# Nanobody edits against a putative Streptomyces acetyltransferase

The target is a putative acetyltransferase from Streptomyces, possibly one domain of a larger protein. Its site spans a helical stretch bearing Asp45, Leu49 and Asp56, strands bearing Lys81 and Glu90, and neighbouring loops.

Target sequence: MTPVLHTERLTFRPYRPEDEDAFVGLLRDEEVCRWMGQERVPEADIRTLFRAILDDVYPQRLFDVWGLWQEDTFVGHAEVKKTGNVDGHELIAALAPPYWGRGLGTEVVRGLLRHAADNLGLKEAYGMVGADNAASLAMCRRLGFRHVRDVTGDDGTVTRLLVIPTTEPPANGDGTGTAGAAR

Starting nanobody: QVQLVESGGGLVQTGDSLRLSCAASGRSFSSIYVGWFRQAPGKERELVAAINLSDGITYYADFAKGRFTISRDNAKNMLYLRMSSLKPEDTAVYYCAAGYSVRYYTRLESYQYWGQGTQVTVSS

The two are predicted to dock like this:
Amino acid sequence: MTPVLHTERLTFRPYRPEDEDAFVGLLRDEEVCRWMGQERVPEADIRTLFRAILDDVYPQRLFDVWGLWQEDTFVGHAEVKKTGNVDGHELIAALAPPYWGRGLGTEVVRGLLRHAADNLGLKEAYGMVGADNAASLAMCRRLGFRHVRDVTGDDGTVTRLLVIPTTEPPANGDGTGTAGAAR
Amino acid sequence: QVQLVESGGGLVQTGDSLRLSCAASGRSFSSIYVGWFRQAPGKERELVAAINLSDGITYYADFAKGRFTISRDNAKNMLYLRMSSLKPEDTAVYYCAAGYSVRYYTRLESYQYWGQGTQVTVSS
């Protein structure tokens, strides 16, 4: 079962059925989609995913996924899951726009890295950040992420595949990223 | 735990048809996307076809349109790829994939579960 995690300002809590509208609202937000480099998807698809998280992902322990909370306020979303781009795990974080620019994105990624190391036994983790997302790329660099390669979509968009050790301190404080990570 | 196993690959000639099958265990086909990818030597893995399981809409790469058909049998928990008019450039390892993501269906990170692959070789 996905554990509850705590950082300085955030609680990472497994989703409950009553969180569905918050989850949908986050993933349908135009600014969040733009930051993540993703087109908006139909609301029905997002609701189908949410129900699969409750009905399949948590019971079968397929991967870890959380709502992010500042006390009783929903502020974002986080995941650690396998990815098709490498034999490894991707960190995913998204924050609602009112919470951008407060260092919370860095805090989320550090919490995910600690979890990846301590609870999942991972020695490294990956991020995918749009090549045009300078703020996310700068944060990733400050955290210590290193560029692995570019992934070009069929529409010509370029995403950077990044990697970071889970157990080493960031060498320069540069770094990390998953689509939607805020500064 | 989700396991995907492909079958039906082999050596065929230009112009032949072939049907790939993917057996899934567990509830892997309750995800948003299931699909087929391929990887030729020295190339990156690329989408062939996908189904959005929430609405049943199918998607195809340009090279597959008109030649390939993706389908599923939910009762048997099976995914299929029927390939016709095969060409030497279709030679690749073909992978079945399923994912719990709303990311774009062409992206590899949308798929968390992958089979071991089945080789398709098309001779001239």

All structures and outcomes here are computed from models of the interface, not measured. Numbering is sequential along each chain, and residues below belong to the nanobody unless marked as the target's. Each mutant is made from, and compared with, the baseline, the best design so far.

## Tryptophan in place of Arg103, serine in place of Tyr113

This CDR3 mutant is predicted to diminish binding greatly. Arg103 forms a salt bridge with target Glu90, which tryptophan gives up while adding packing against target Leu27 and Met36. Serine loses Tyr113's contact with target Leu62. Either loss could be responsible.

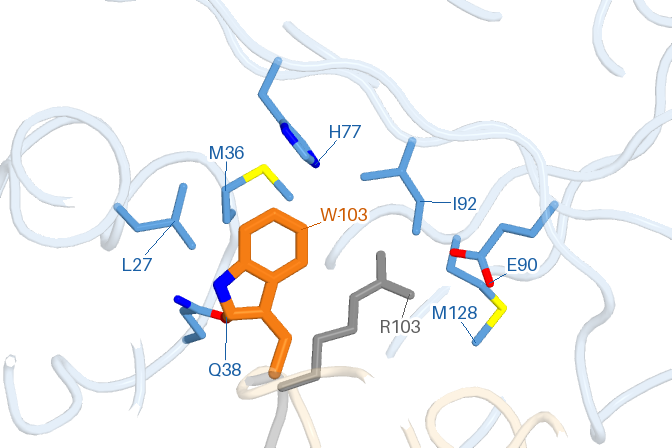
Tryptophan in place of Arg103 near target Met36, Gln38 and Glu90, with the old side chain gray, the new orange and target residues blue. Throughout, dashed lines are the polar contacts of just the one model drawn; some don't hold up in repeat predictions, and the text doesn't count them.

## Serine in place of Asn52, asparagine in place of Thr106

Together these edits are predicted to boost binding, and both enter the baseline. In CDR2, Asn52's hydrogen bond to target Asp45 disappears, as does CDR3 Thr106's packing on target Asp154. The nanobody shifts, however, bringing Leu53 against target Asp45 and Thr48, with a backbone hydrogen bond to the former. This new seating may outweigh the losses.

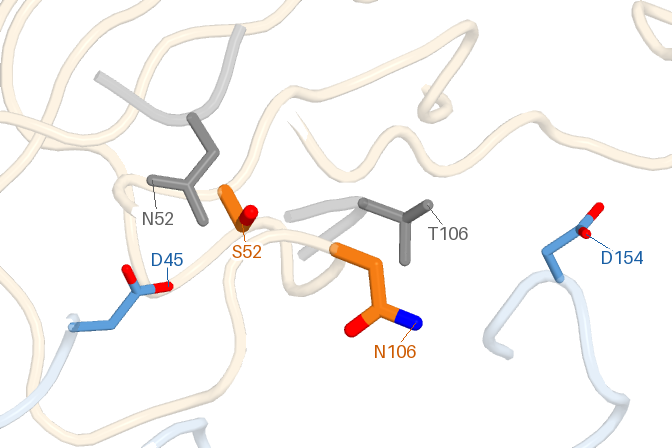
The edits at 52 and 106, with target Asp45 and Asp154.

## Tyrosine in place of Arg27, arginine in place of Ser101

Predicted binding is sharply diminished. Tyrosine loses the hydrogen bond and packing that CDR1's Arg27 makes with target Gln60. In CDR3, arginine only grazes target Leu49 and Lys81, as serine does, and Leu53's new contacts vanish. The two edits' effects cannot be separated.

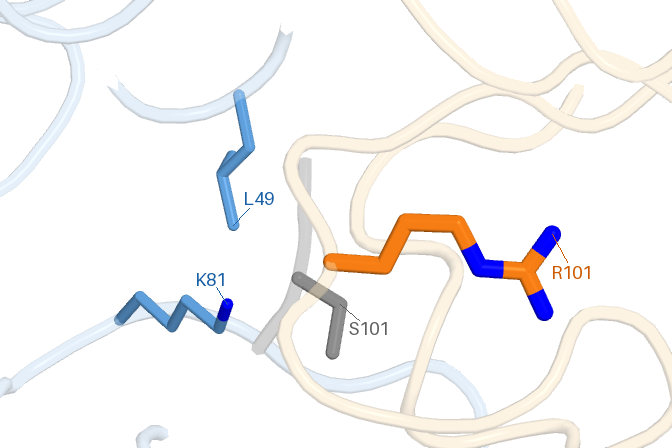
Arginine in place of Ser101, with target Leu49 and Lys81.

## Glycine in place of Tyr100

Removing this CDR3 side chain is predicted to diminish binding severely. Tyr100 lies against target Leu49, Ala52, Val57, Leu62 and Phe63 and hydrogen-bonds to target Asp56. Glycine retains almost none of this. The ring appears to be an anchor, covering a hydrophobic patch while its hydroxyl suits the acidic edge.

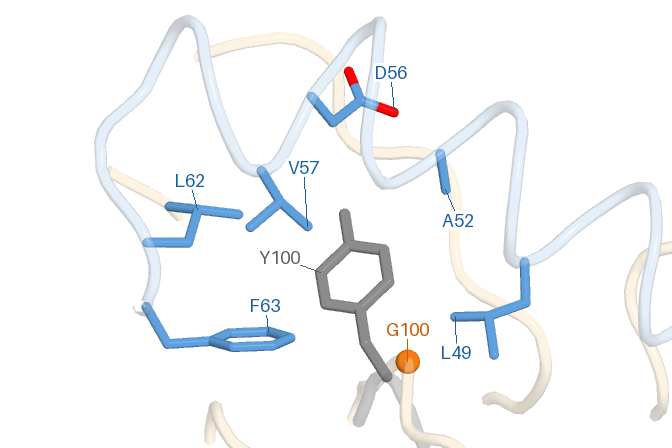
Glycine in place of Tyr100, with target Leu49, Ala52, Asp56, Val57, Leu62 and Phe63.

## Valine in place of Tyr33, arginine in place of Ser101

The models predict greatly diminished binding. Valine loses CDR1 Tyr33's faint contact with target Val41 and Asp45. Arg101 gains a salt bridge to target Glu90 but sits near the like charge of target Lys81. Both mutants carrying Arg101 fare badly, suggesting a poor fit, though neither isolates it.

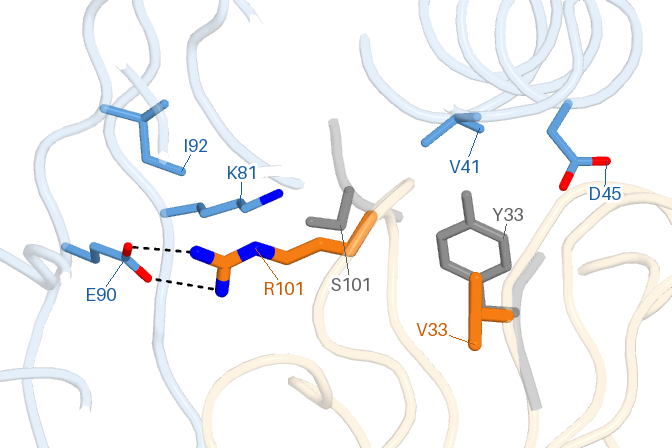
The edits at 33 and 101, with target Asp45, Lys81 and Glu90.

## Proline in place of both Tyr59 and Leu108

The prolines are predicted to diminish binding substantially. CDR2's Tyr59 no longer bonds to or packs on target Asp154, position 108 in CDR3 largely withdraws from target Gly84 and Asn85, and the nanobody shifts. Proline restricts the backbone and lacks an amide hydrogen, so distortion may compound these losses.

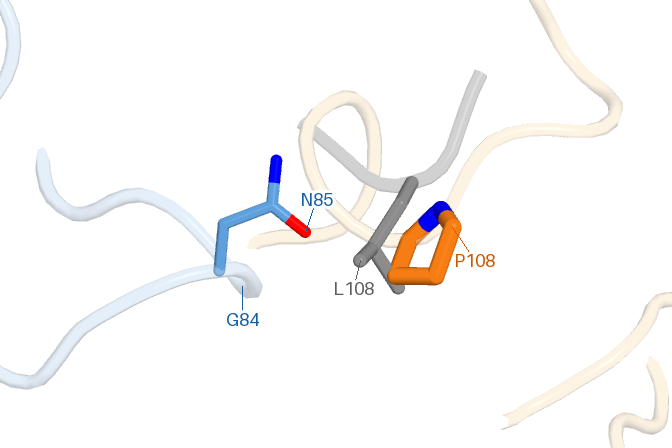
Proline in place of Leu108, with target Gly84 and Asn85.

## Alanine in place of Ser54, phenylalanine in place of Tyr111

Predicted binding is essentially unchanged, and the baseline stands. In CDR2, alanine loses Ser54's side-chain hydrogen bond to target Asp45 but keeps the backbone one. In CDR3, phenylalanine preserves the backbone bond to target Gly84. Both hydroxyls seem dispensable.

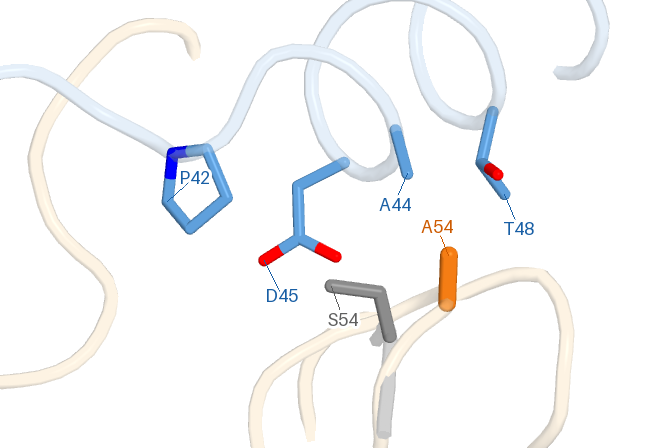
Alanine in place of Ser54, with target Ala44, Asp45 and Thr48.

## Serine in place of Tyr104

This CDR3 edit is predicted to boost binding and is carried forward. Tyr104 rests on target Gln38, Glu39 and Val41. Serine gives up that packing but adds a hydrogen bond to target Gln38 beside the existing backbone one, while Val102 and Arg107 reach target Met36. A small polar residue may let the loops settle closer together.

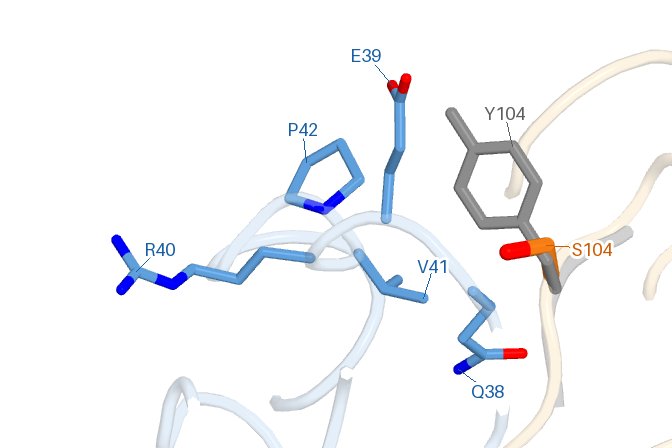
Serine in place of Tyr104, with target Gln38, Glu39 and Val41.

## Glycine in place of Ser54, isoleucine in place of Leu108

The pair leaves predicted binding about level and is not retained. Glycine keeps the backbone bond to target Asp45 but loses the side-chain bond and the packing on target Ala44. Isoleucine trades Leu108's packing on target Asn85 for glancing contacts. These contacts appear to contribute little.

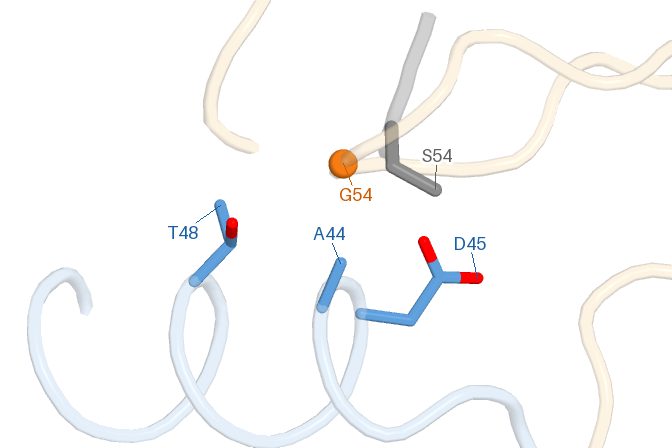
Glycine in place of Ser54, with target Ala44, Asp45 and Thr48.

## Isoleucine in place of Leu108

Alone, this edit also makes no appreciable difference to predicted binding. Isoleucine merely brushes target Gly84, Asn85 and Val151, suggesting that leucine's exact shape is unimportant. The baseline keeps leucine.

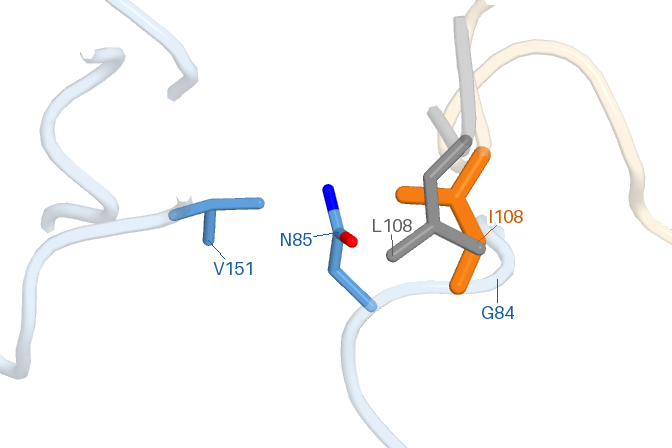
Isoleucine in place of Leu108, with target Gly84, Asn85 and Val151.

## Alanine in place of Ser31, arginine in place of Leu53

This mutant is predicted to diminish binding. Alanine cannot make the hydrogen bond from CDR1's Ser31 to target Asp56. Arg53 forms a salt bridge with that aspartate but gives up Leu53's contacts with target Asp45 and Leu49. Either edit might account for the decline.

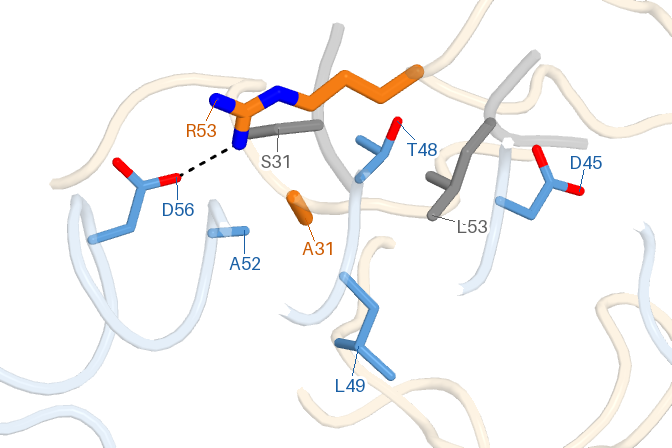
The edits at 31 and 53, with target Asp45, Leu49 and Asp56.

## Glycine in place of Tyr111

Binding is predicted to diminish steeply. Direct contacts do not explain this, since Tyr111 only skims target Thr83 and Gly84, and glycine even makes a backbone bond to the latter. Because phenylalanine was tolerated earlier, the ring may support the shape of CDR3.

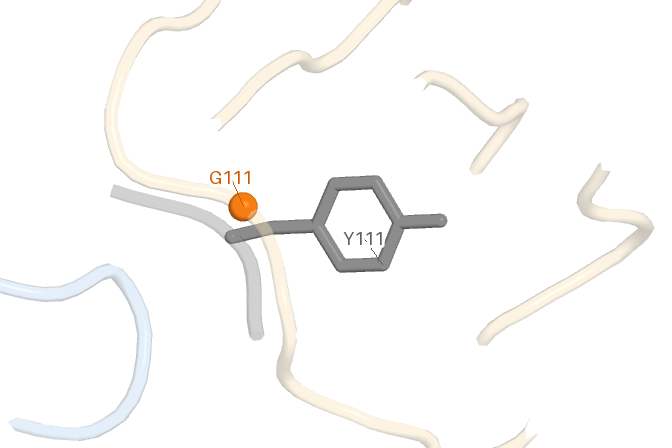
Glycine in place of Tyr111, with no target residue close enough to draw.

## Arginine in place of Leu53, isoleucine in place of Leu108

Little changes in predicted binding, so the baseline stays. Arginine preserves leucine's packing on target Asp45, Thr48 and Leu49 and adds a salt bridge to the aspartate. Ile108 again makes only light contact. The added charge pair brings no evident gain here.

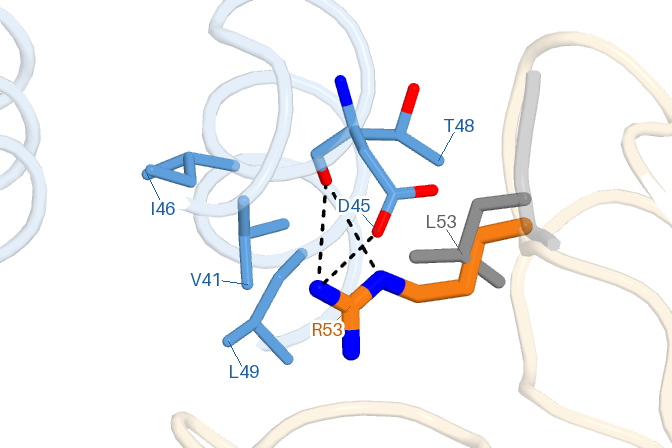
Arginine in place of Leu53, with target Asp45, Thr48 and Leu49.

## Alanine in place of Ser31

By itself, this edit is predicted to diminish binding. The hydrogen bond to target Asp56 is lost, and although Ser30 takes it over, Arg27 lets go of target Gln60 and Leu53 of target Asp45. Ser31 may help position both loops, and its removal could explain the earlier decline alongside Arg53.

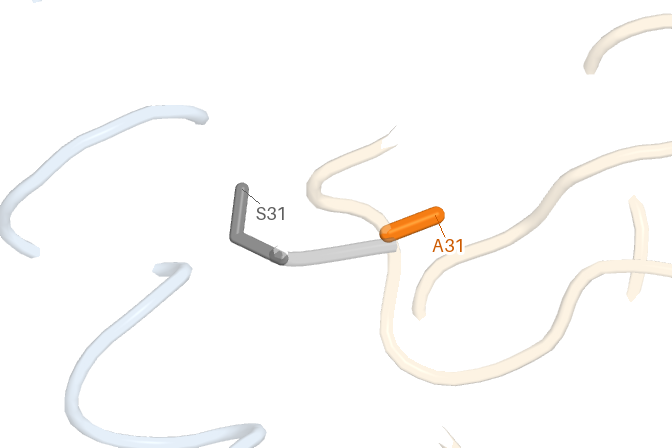
Alanine in place of Ser31, with the old binder laid onto the new pose and no target residue close enough to draw.

## Leucine in place of Ser52, glycine in place of Leu53

Diminished binding is predicted for this CDR2 pair. Leu52 packs on target Asp45, which serine scarcely reaches, but glycine abandons Leu53's packing along that helix, and Ser54's bonds to the aspartate disappear. Bulk at 52 apparently does not substitute for bulk at 53.

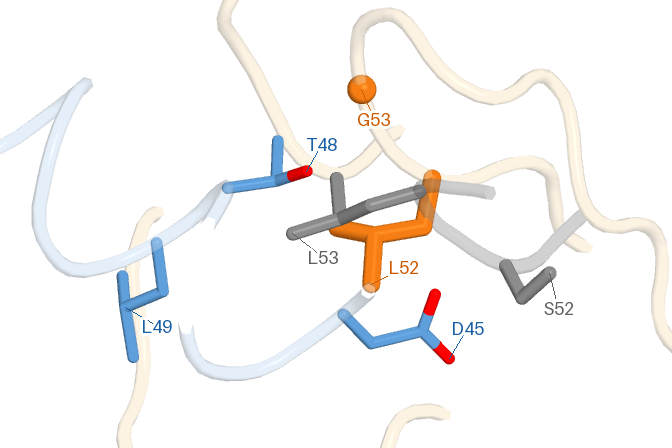
The edits at 52 and 53, with target Asp45, Thr48 and Leu49.

## Arginine in place of Leu53, glycine in place of Ser54

The combination is predicted to boost binding and becomes the baseline. Arginine covers target Asp45, Thr48 and Leu49 as leucine does, while adding a salt bridge and a bond to the aspartate's backbone. Glycine relinquishes Ser54's bonds to that residue, and Tyr33 gains one. Each edit was neutral alongside Ile108, so they may cooperate, perhaps because glycine's flexibility helps arginine settle.

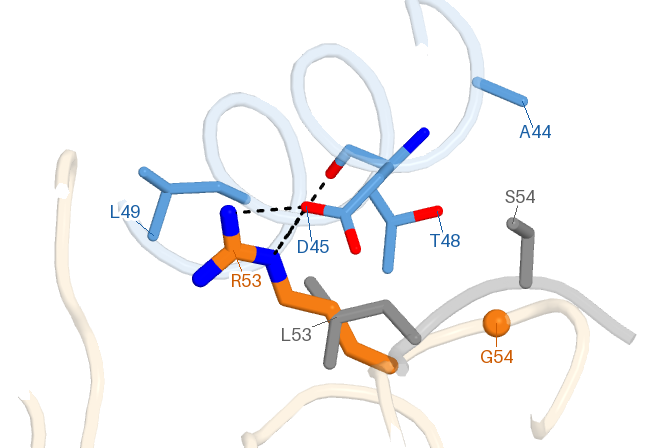
The edits at 53 and 54, with target Ala44, Asp45, Thr48 and Leu49.

## The final design and what the target wants

The best design carries Ser52, Arg53, Gly54, Ser104 and Asn106. Its interface is modelled with confidence, and it is predicted to bind far better than the starting nanobody.

Final nanobody: QVQLVESGGGLVQTGDSLRLSCAASGRSFSSIYVGWFRQAPGKERELVAAISRGDGITYYADFAKGRFTISRDNAKNMLYLRMSSLKPEDTAVYYCAAGYSVRSYNRLESYQYWGQGTQVTVSS

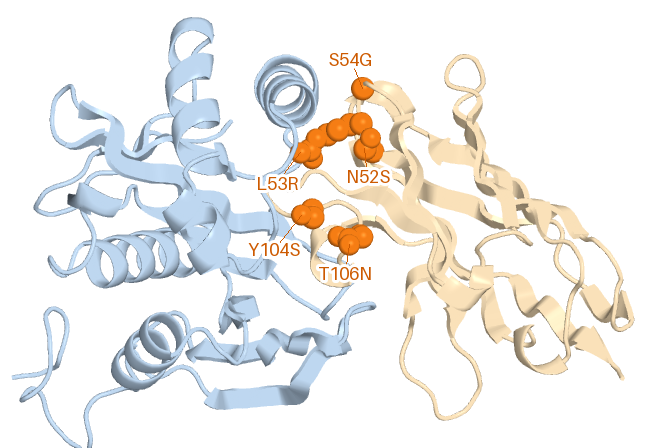
The final complex, with the target pale blue, the nanobody pale orange and changed side chains as orange spheres.

The predictions favor tyrosine at 100 on the target's hydrophobic patch, a small polar residue at 104 beside target Gln38, and a long side chain at 53, best as arginine followed by glycine, against target Asp45. They also favor serine at 31 and an aromatic ring at 111, possibly for their shaping roles. Arg27, Tyr59 and Arg103 meet target Asp56, Asp154 and Glu90, respectively, and seem worth keeping, although none was edited alone.

Positions 54 and 108 tolerate modest changes. The models argue against glycine at 100 or 111 and alanine at 31 and, on evidence from paired edits only, against arginine at 101, glycine at 53 and prolines at 59 and 108.